# Side-chain replacements in a minibinder for DNA polymerase III subunit chi

The starting design is a helical minibinder of 85 residues that lays its first two helices against the chi subunit of DNA polymerase III from Burkholderiales. Nothing here comes from experiment; every structure and every effect on binding is predicted.

Target sequence: MEERRRQGRDRATRAPAAGIPAWRVRCTGRRDEGTRQGSPQGAPGLSAVQASSTAEVAFHFNVPDRVDYTARLLRKAWGQGARCQVLAADEELAQIDDSLWLRFPGEFLAHSVDADPEAVRRRSPLHLGRLASAGVSVRIILDGGDPGELLHGVRRVIEVVGADEADRERARHRWRAYRQLGIEPQRHDLSGK

Starting design: NEEIKKELRRLVKILKALAEYLKKKQEQLQSASEEEQEKIREQLEYAYDYLENLIERYEGSGKIGKVIVKAFKSKLQALRRRARQ

The predicted pose of the binder on its target:
Amino acid sequence: MEERRRQGRDRATRAPAAGIPAWRVRCTGRRDEGTRQGSPQGAPGLSAVQASSTAEVAFHFNVPDRVDYTARLLRKAWGQGARCQVLAADEELAQIDDSLWLRFPGEFLAHSVDADPEAVRRRSPLHLGRLASAGVSVRIILDGGDPGELLHGVRRVIEVVGADEADRERARHRWRAYRQLGIEPQRHDLSGK
Amino acid sequence: NEEIKKELRRLVKILKALAEYLKKKQEQLQSASEEEQEKIREQLEYAYDYLENLIERYEGSGKIGKVIVKAFKSKLQALRRRARQ
């Protein structure tokens, strides 16, 4: 009956309506794997991540407000049906939680935190904390997590780096750790945008 | 205690977000095509299911406020019933 609507574009935003626990939303952007339109000019590229056997790592530098930036990344991921996990300090996770509920009026950006029941965590495409359910395809890192373990089972890792020296120093150590694992991280500088 | 107050404030925020979402979706339903209406209903059912599962966490804690939890569940069910009209 409604096949015409599905023909215009894949329904990457289709929510799980039937209570099926293995809900999946297509992560297809507007381009195929063989065509790279994601510019390295510092544009946020979360939605351009494709399913790949090898995880990509990107460092987003000079982010003036990491909490706000992360909330906006998560909103974009929500609209594209990506499953995301965020690792950050507890206070940053609480601020992101508030931002997702309060800063986008008229939207219901359902997400979970570690304190939520497993049933909520399993059904949430976005998770703030360590206890994410299976099927995470993107990890967003403000603080914590071992680079070697962060790469398992995901298509993309995004390191969100503020402009201050402490953040840059932590980013340098983590950048080297990814390279020792054989990963060549990508660089996105937010100051020129 | 402060932990209980924090969790109650969070639940109120989520219910407020749901109420604003419902209002926006109801406005969209007035001019939506049949396909869009079905998509909107699926989105709303997802939101209701999410909040229902979250409220179960508070109910299971056994903390003061079983009356409050029941009120939240009643409010949620009333919102859900209205959205199906």

On binder helix 1, R10 and K13 pair with the target's acidic D97, D98 and D116, while I14, A17, L18 and Y21 gather around its aromatic patch, W101 and F108. From helix 2, A47 and Y50 approach the same patch, Y46 rests on target P16 and A110, and R57 reaches the loop around target D116. Each mutant is made from, and compared with, the best design so far, which we call the working design.

1. Does R10→E + Y50→V + R57→H weaken binding? Yes, predicted binding falls sharply, and the mutant cannot be placed reliably on the target. Glutamate would put a negative charge where R10 pairs with target D97 and D116. Valine lacks the ring and hydroxyl with which Y50 covers the aromatic patch and reaches the backbone of target H111, and histidine is a poor partner for D116. Any of these could contribute.

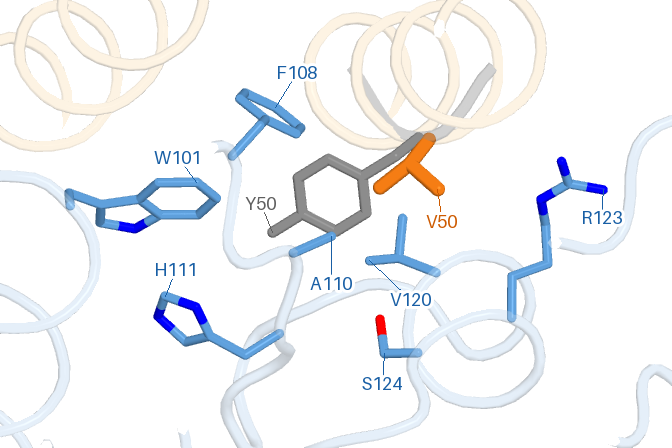
Binder Y50→V near target W101, F108 and H111, with the old side chain gray, the new one orange and target residues blue. These views use one predicted model apiece and draw its polar contacts as dashes; the discussion ignores those that don't recur across predictions.

2. Y21→D + Y46→Q would impair recognition of the target: true or false? True, and severely so in the prediction, which finds no dependable binding arrangement. In the working design, Y21 lies against target E107 and F108, and Y46 against target P16 and A110. Removing both rings probably costs packing, and aspartate may also be repelled by E107.

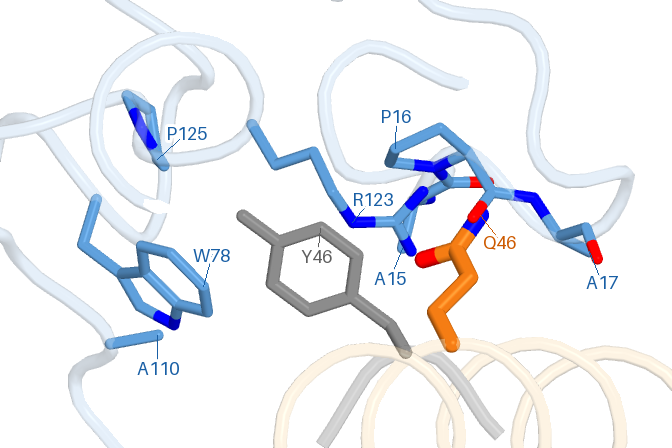
Binder Y46→Q with target P16, A110 and R123.

3. What does S33→Q + E34→Y do to affinity? Nothing meaningful; computed affinity holds steady, and the working design is kept. Binder position 33, in a loop, has no lasting target contact before or after. E34 on helix 2 only grazes target R5, and tyrosine finds no steady partner. The binder shifts, but these positions appear peripheral.

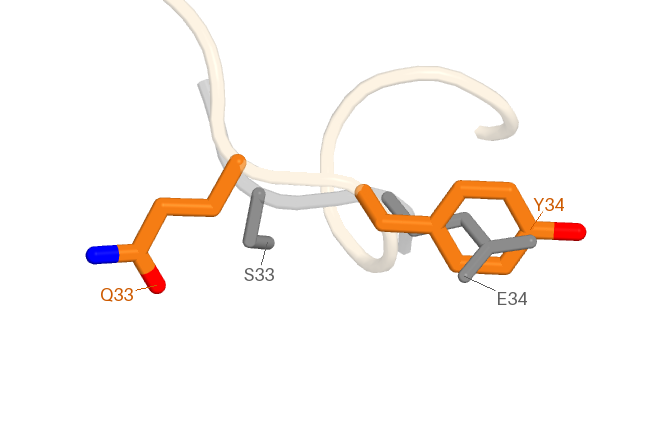
Binder S33→Q + E34→Y, with no target residue near enough to be drawn.

4. Could you say whether K24→W + Y46→M is favourable for binding? It is predicted to be unfavourable. Tryptophan touches target G106 just as lysine does, so its bulk wins no new partner. In the repositioned binder, methionine meets target P21, W23 and R24, giving up the tyrosine's packing site and its hydrogen bond to the backbone of target R123. That may be a poor exchange.

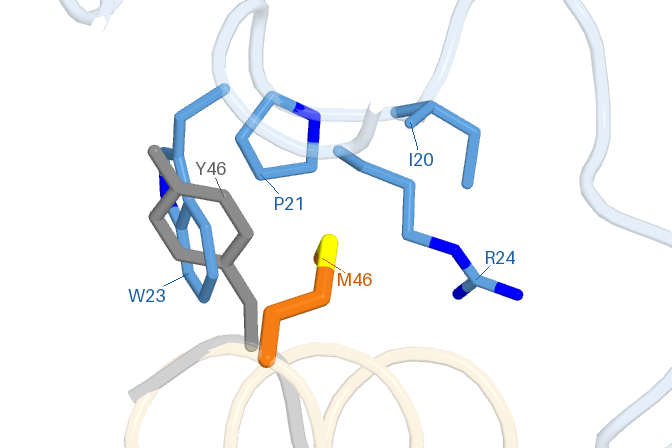
Binder Y46→M among target I20, P21, W23 and R24.

5. If Y21→R + E34→P + R57→H were the only difference from the working design, would binding remain the same? Yes, modelled binding is about equal, and the mutant is not adopted. The long chain of R21 still lies along target E107 and F108 and adds G106, while P34 stays clear of the target. H57 keeps target P117 but loses A115 and the salt bridge to D116. That bridge seems dispensable here, which points to positions 10 and 50 as likelier causes of the first mutant's loss.

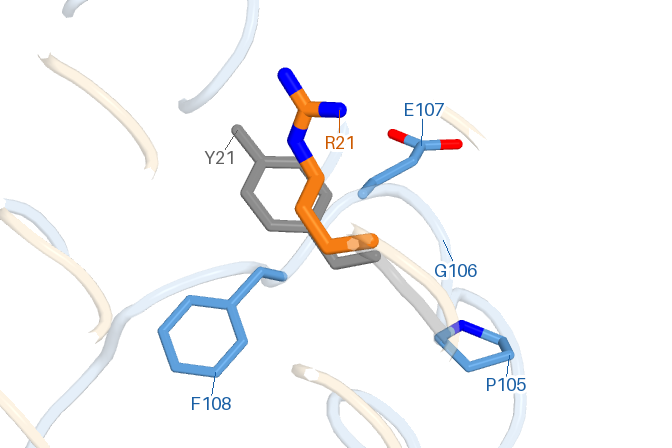
Binder Y21→R beside target P105, G106, E107 and F108.

6. Is binding weakened by A47→L + Y50→I? Yes, it is predicted to be weaker. Leucine reaches target A110 as well as F108, but isoleucine retains only W101 and V120 from the tyrosine's target partners and cannot hydrogen-bond to H111. The binder also moves, and its K13 loses the salt bridge to target D98. The added aliphatic bulk apparently does not make up for the tyrosine.

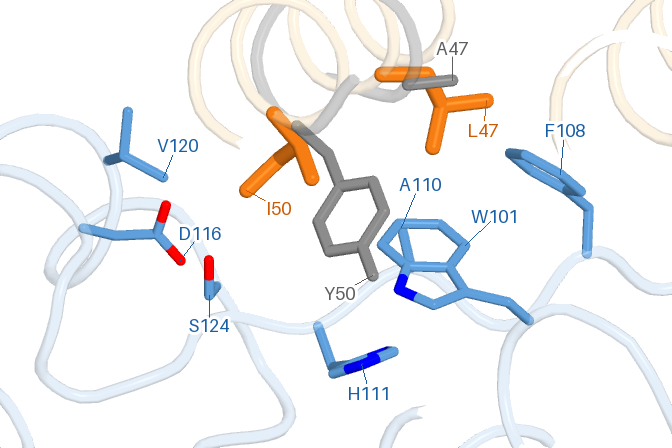
Binder A47→L + Y50→I with target W101, F108, A110 and V120.

7. Suppose I claim that A17→V + E42→L would impair recognition. Is that true? It is, and the predicted loss is large. Binder A17 fits against target W101 and F108, whereas valine touches only W101, and binder I14 also comes away from F108. A branched side chain may be too wide for this spot. Leucine at 42, however, loses the glutamate's contact with the target's own A17, so the cause could be shared.

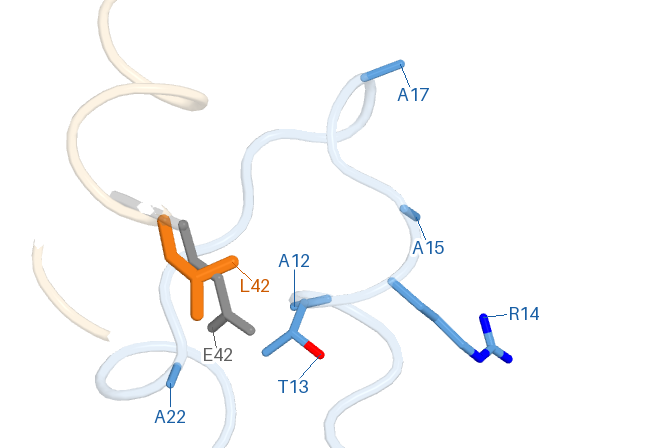
Binder E42→L near target T13, R14, A15 and A17.

8. How does affinity respond to I14→F + E35→L + Y46→K? Expected affinity drops steeply, with no trustworthy placement of the binder. Phenylalanine may crowd target W101 and F108, where I14 fits, and a leucine side chain cannot reproduce the hydrogen bond from E35 to the backbone of target R5. Lysine trades the ring of Y46 for a positive charge near target R123.

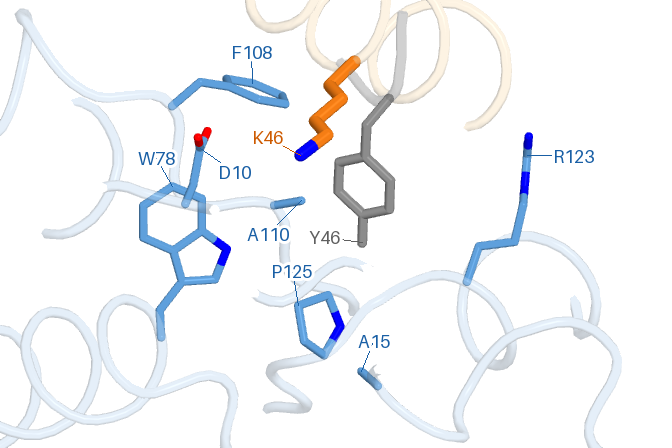
Binder Y46→K with target W78, A110 and R123.

9. Would you call I14→L + E20→V + Y50→R a favourable change? No, it is computed to be strongly unfavourable, and its binding geometry is uncertain. Leucine is a mild substitute for I14, and binder E20 only brushes target P105 and G106. Suspicion therefore falls on the arginine, which would bring charge into the largely nonpolar site between target W101, F108 and V120, although this mutant does not isolate it.

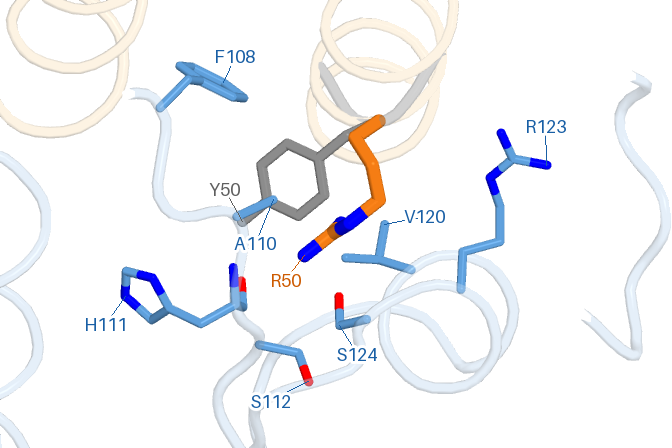
Binder Y50→R with target F108, H111, V120 and R123.

10. With R10→E + Y46→K as the only difference, would binding stay the same? No, it is predicted to decrease greatly, leaving no reliable model of the complex. Both replacements would bring like charges together: glutamate near target D97 and D116, and lysine near target R123. Repulsion, added to lost salt bridges and ring packing, is a plausible explanation.

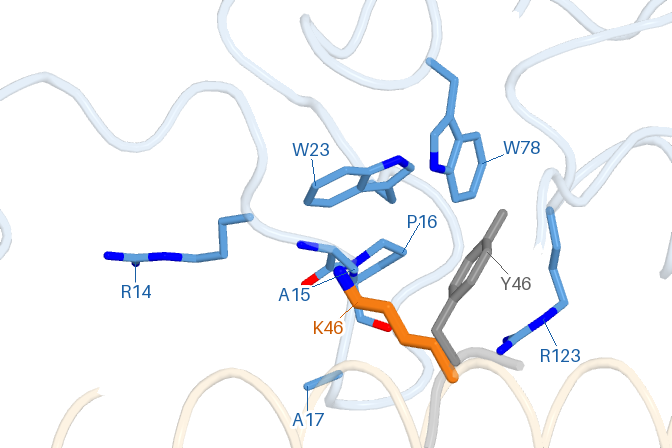
Binder Y46→K near target P16, W78 and R123.

11. Does L18→F + Y21→R + Y46→K weaken binding? Yes, by a wide margin in the prediction, and the new contacts cannot be read with confidence. In the working design, L18 and Y21 both touch target F108. Since Y21→R is tolerated in mutant 5, while Y46→K accompanies heavy losses in mutants 8 and 10, lysine is the leading suspect. The phenylalanine cannot be judged separately.

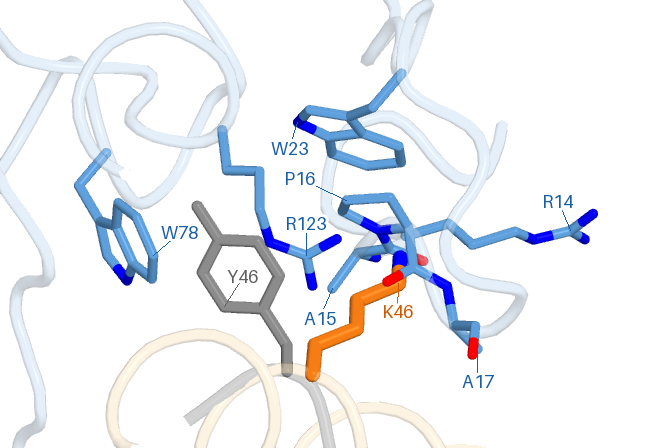
Binder Y46→K with target R14, P16, W23 and R123.

12. R10→F + E35→D would impair recognition. Do you agree? You should, for modelled recognition is far poorer and no convincing fit emerges. Phenylalanine cannot replace the salt bridges from R10 to target D97 and D116. Aspartate keeps the charge of E35 but may fall short of the backbone of target R5. Chemically, the first change is the more drastic.

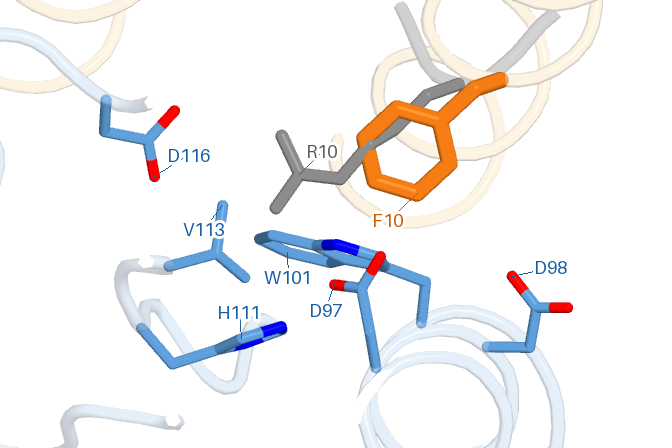
Binder R10→F near target D97, W101 and D116.

13. What happens to affinity with A17→L + E34→W + Y50→T? Computed affinity is much lower, and where the binder sits becomes unclear. Position 34 has already tolerated tyrosine and proline, so the other replacements are likelier causes. Leucine may overfill the alanine's space against target W101 and F108, while threonine probably holds its hydroxyl too close to the helix to reach target H111.

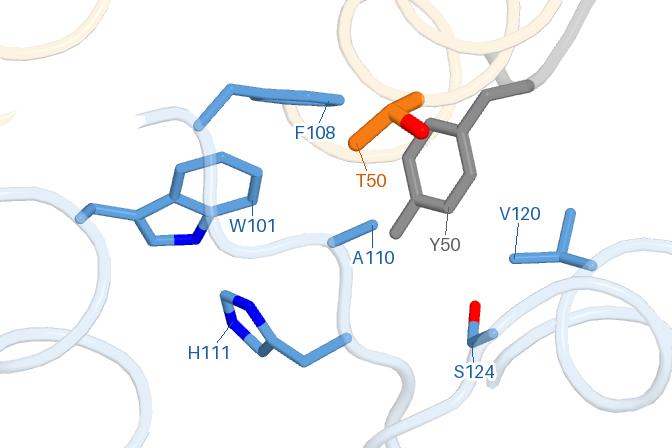
Binder Y50→T with target W101, F108, H111 and V120.

14. Is R10→I + E20→D + Y21→E favourable for binding? No, the prediction is very unfavourable and offers no dependable arrangement. Isoleucine removes the positive charge facing target D97 and D116, and glutamate at 21 would set an acid beside target E107. Each substitute tried for binder R10 has now accompanied a large loss, though always alongside other replacements.

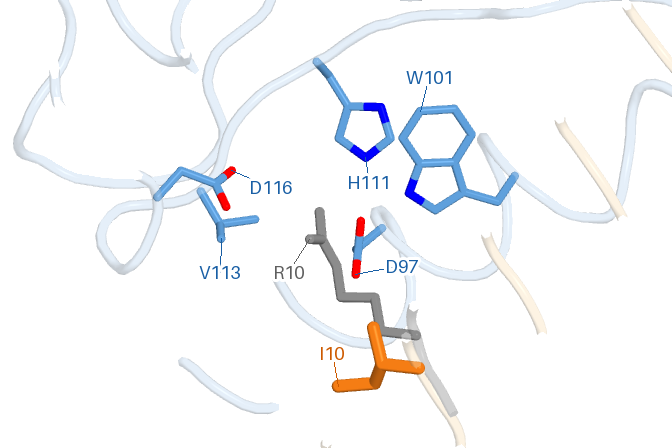
Binder R10→I near target D97, H111 and D116.

15. If only I14→P + K24→I were changed, would binding remain the same? No, it is predicted to increase, and this mutant becomes the working design. Isoleucine covers target P105 as well as G106, a good match of nonpolar surfaces. Proline keeps target W101 but leaves F108. As the binder resettles, its R10 hydrogen-bonds to the backbone of target H111, its K13 meets target W101, and its Y50 hydrogen-bonds to target S124. In exchange, R10 loses target D97, K13 loses target L102, and L18 draws back from target F108. Proline usually strains a helix, and we cannot tell which replacement brings the gain.

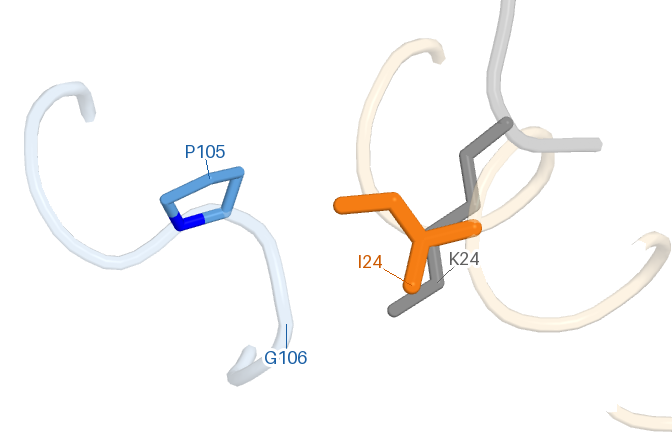
Binder K24→I beside target P105 and G106.

16. Does Y21→R + R57→M weaken the binding of this new working design? Yes, predicted binding is much weaker. Y21 now spans target G106, E107 and F108, and arginine keeps only E107. R57 now lies on target P117, A119 and V120, and methionine lets go of P117. Binder L18 regains target F108, apparently without compensating. In mutant 5, R21 does hold on to F108, so its effect may depend on the surrounding design.

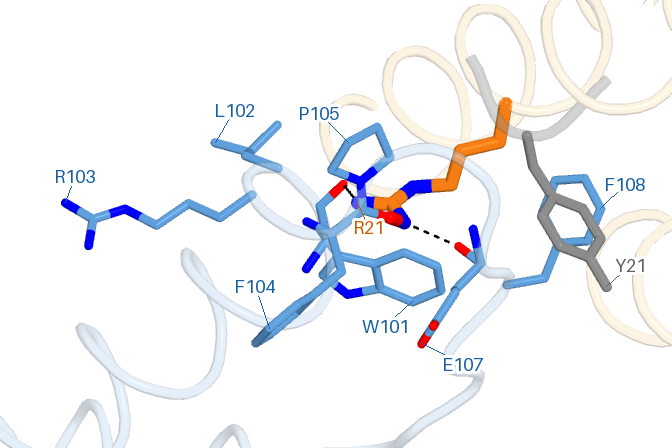
Binder Y21→R with target W101, P105, E107 and F108.

17. L18→F + K70→Q + R80→W would impair recognition. True? Not true; recognition is predicted to improve, and all three replacements enter the working design. Where L18 hardly reaches target F108, phenylalanine rests against it. The binder shifts, bringing its L51 onto F108 and its K13 into a salt bridge with target D97. On helix 3, position 70 remains out of contact and W80 only skims target R9. Fuller packing around F108 is thus the likeliest reason, though F18 is not tested alone.

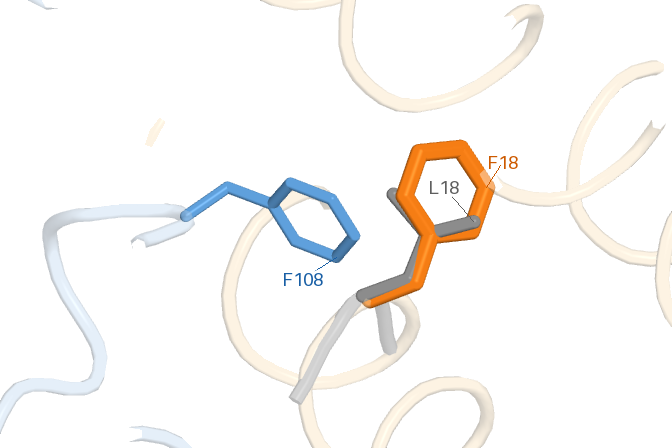
Binder L18→F beside target F108.

18. What does Y48→F + Q77→A do to affinity? Very little in the prediction, so the working design stays. Y48 packs against target R9 and hydrogen-bonds to it, whereas phenylalanine, lacking the hydroxyl, lies against target R5 instead. Binder position 77 has no steady partner either way. The hydrogen bond seems to be minor or offset by the new packing.

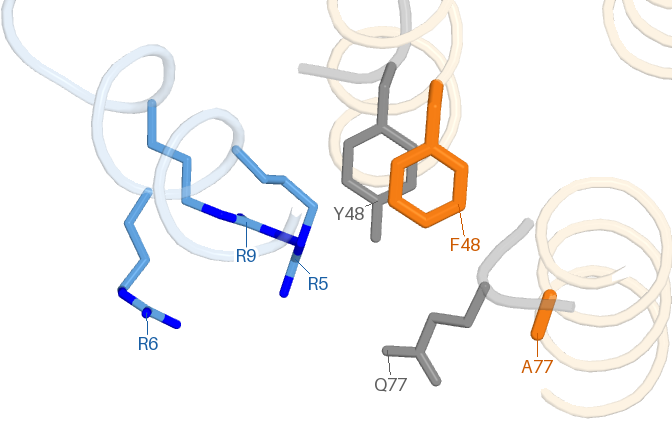
Binder Y48→F + Q77→A with target R5, R6 and R9.

The best design overall is mutant 17, which carries I14→P + L18→F + K24→I + K70→Q + R80→W. It is predicted to bind far better than the starting design, and its interface is modelled with confidence.

Final design: NEEIKKELRRLVKPLKAFAEYLKIKQEQLQSASEEEQEKIREQLEYAYDYLENLIERYEGSGKIGKVIVQAFKSKLQALWRRARQ

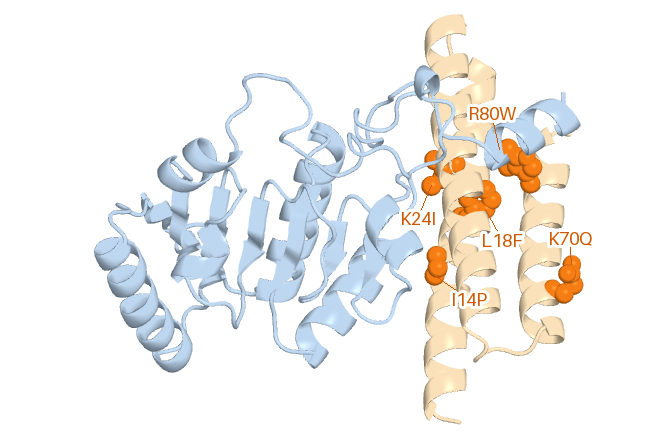
The whole final complex, with the target pale blue, the binder pale orange and side chains that differ from the start as orange spheres.

What, then, does this target want? Since the replacements come in groups, the lessons for single positions are inferences. On binder helix 1, the predictions favour positive side chains at 10 and 13, facing target D97, D98 and D116. They favour compact residues at 14 and 17 against target W101, aromatic rings at 18 and 21 around target F108, and a nonpolar side chain such as isoleucine at 24 beside target P105.

On helix 2, they favour tyrosine at 46, which finally lies among target I20, R24, W78 and A110, and tyrosine at 50, which combines packing against target F108 with hydrogen bonds to H111 and S124. Position 57 seems best served by a side chain that reaches target P117, while 33, 34, 48 and 77 look more forgiving. The changes to avoid, by these predictions, are acidic or nonpolar residues at 10, extra bulk at 17, acids at 21, and loss of the tyrosine at either 46 or 50.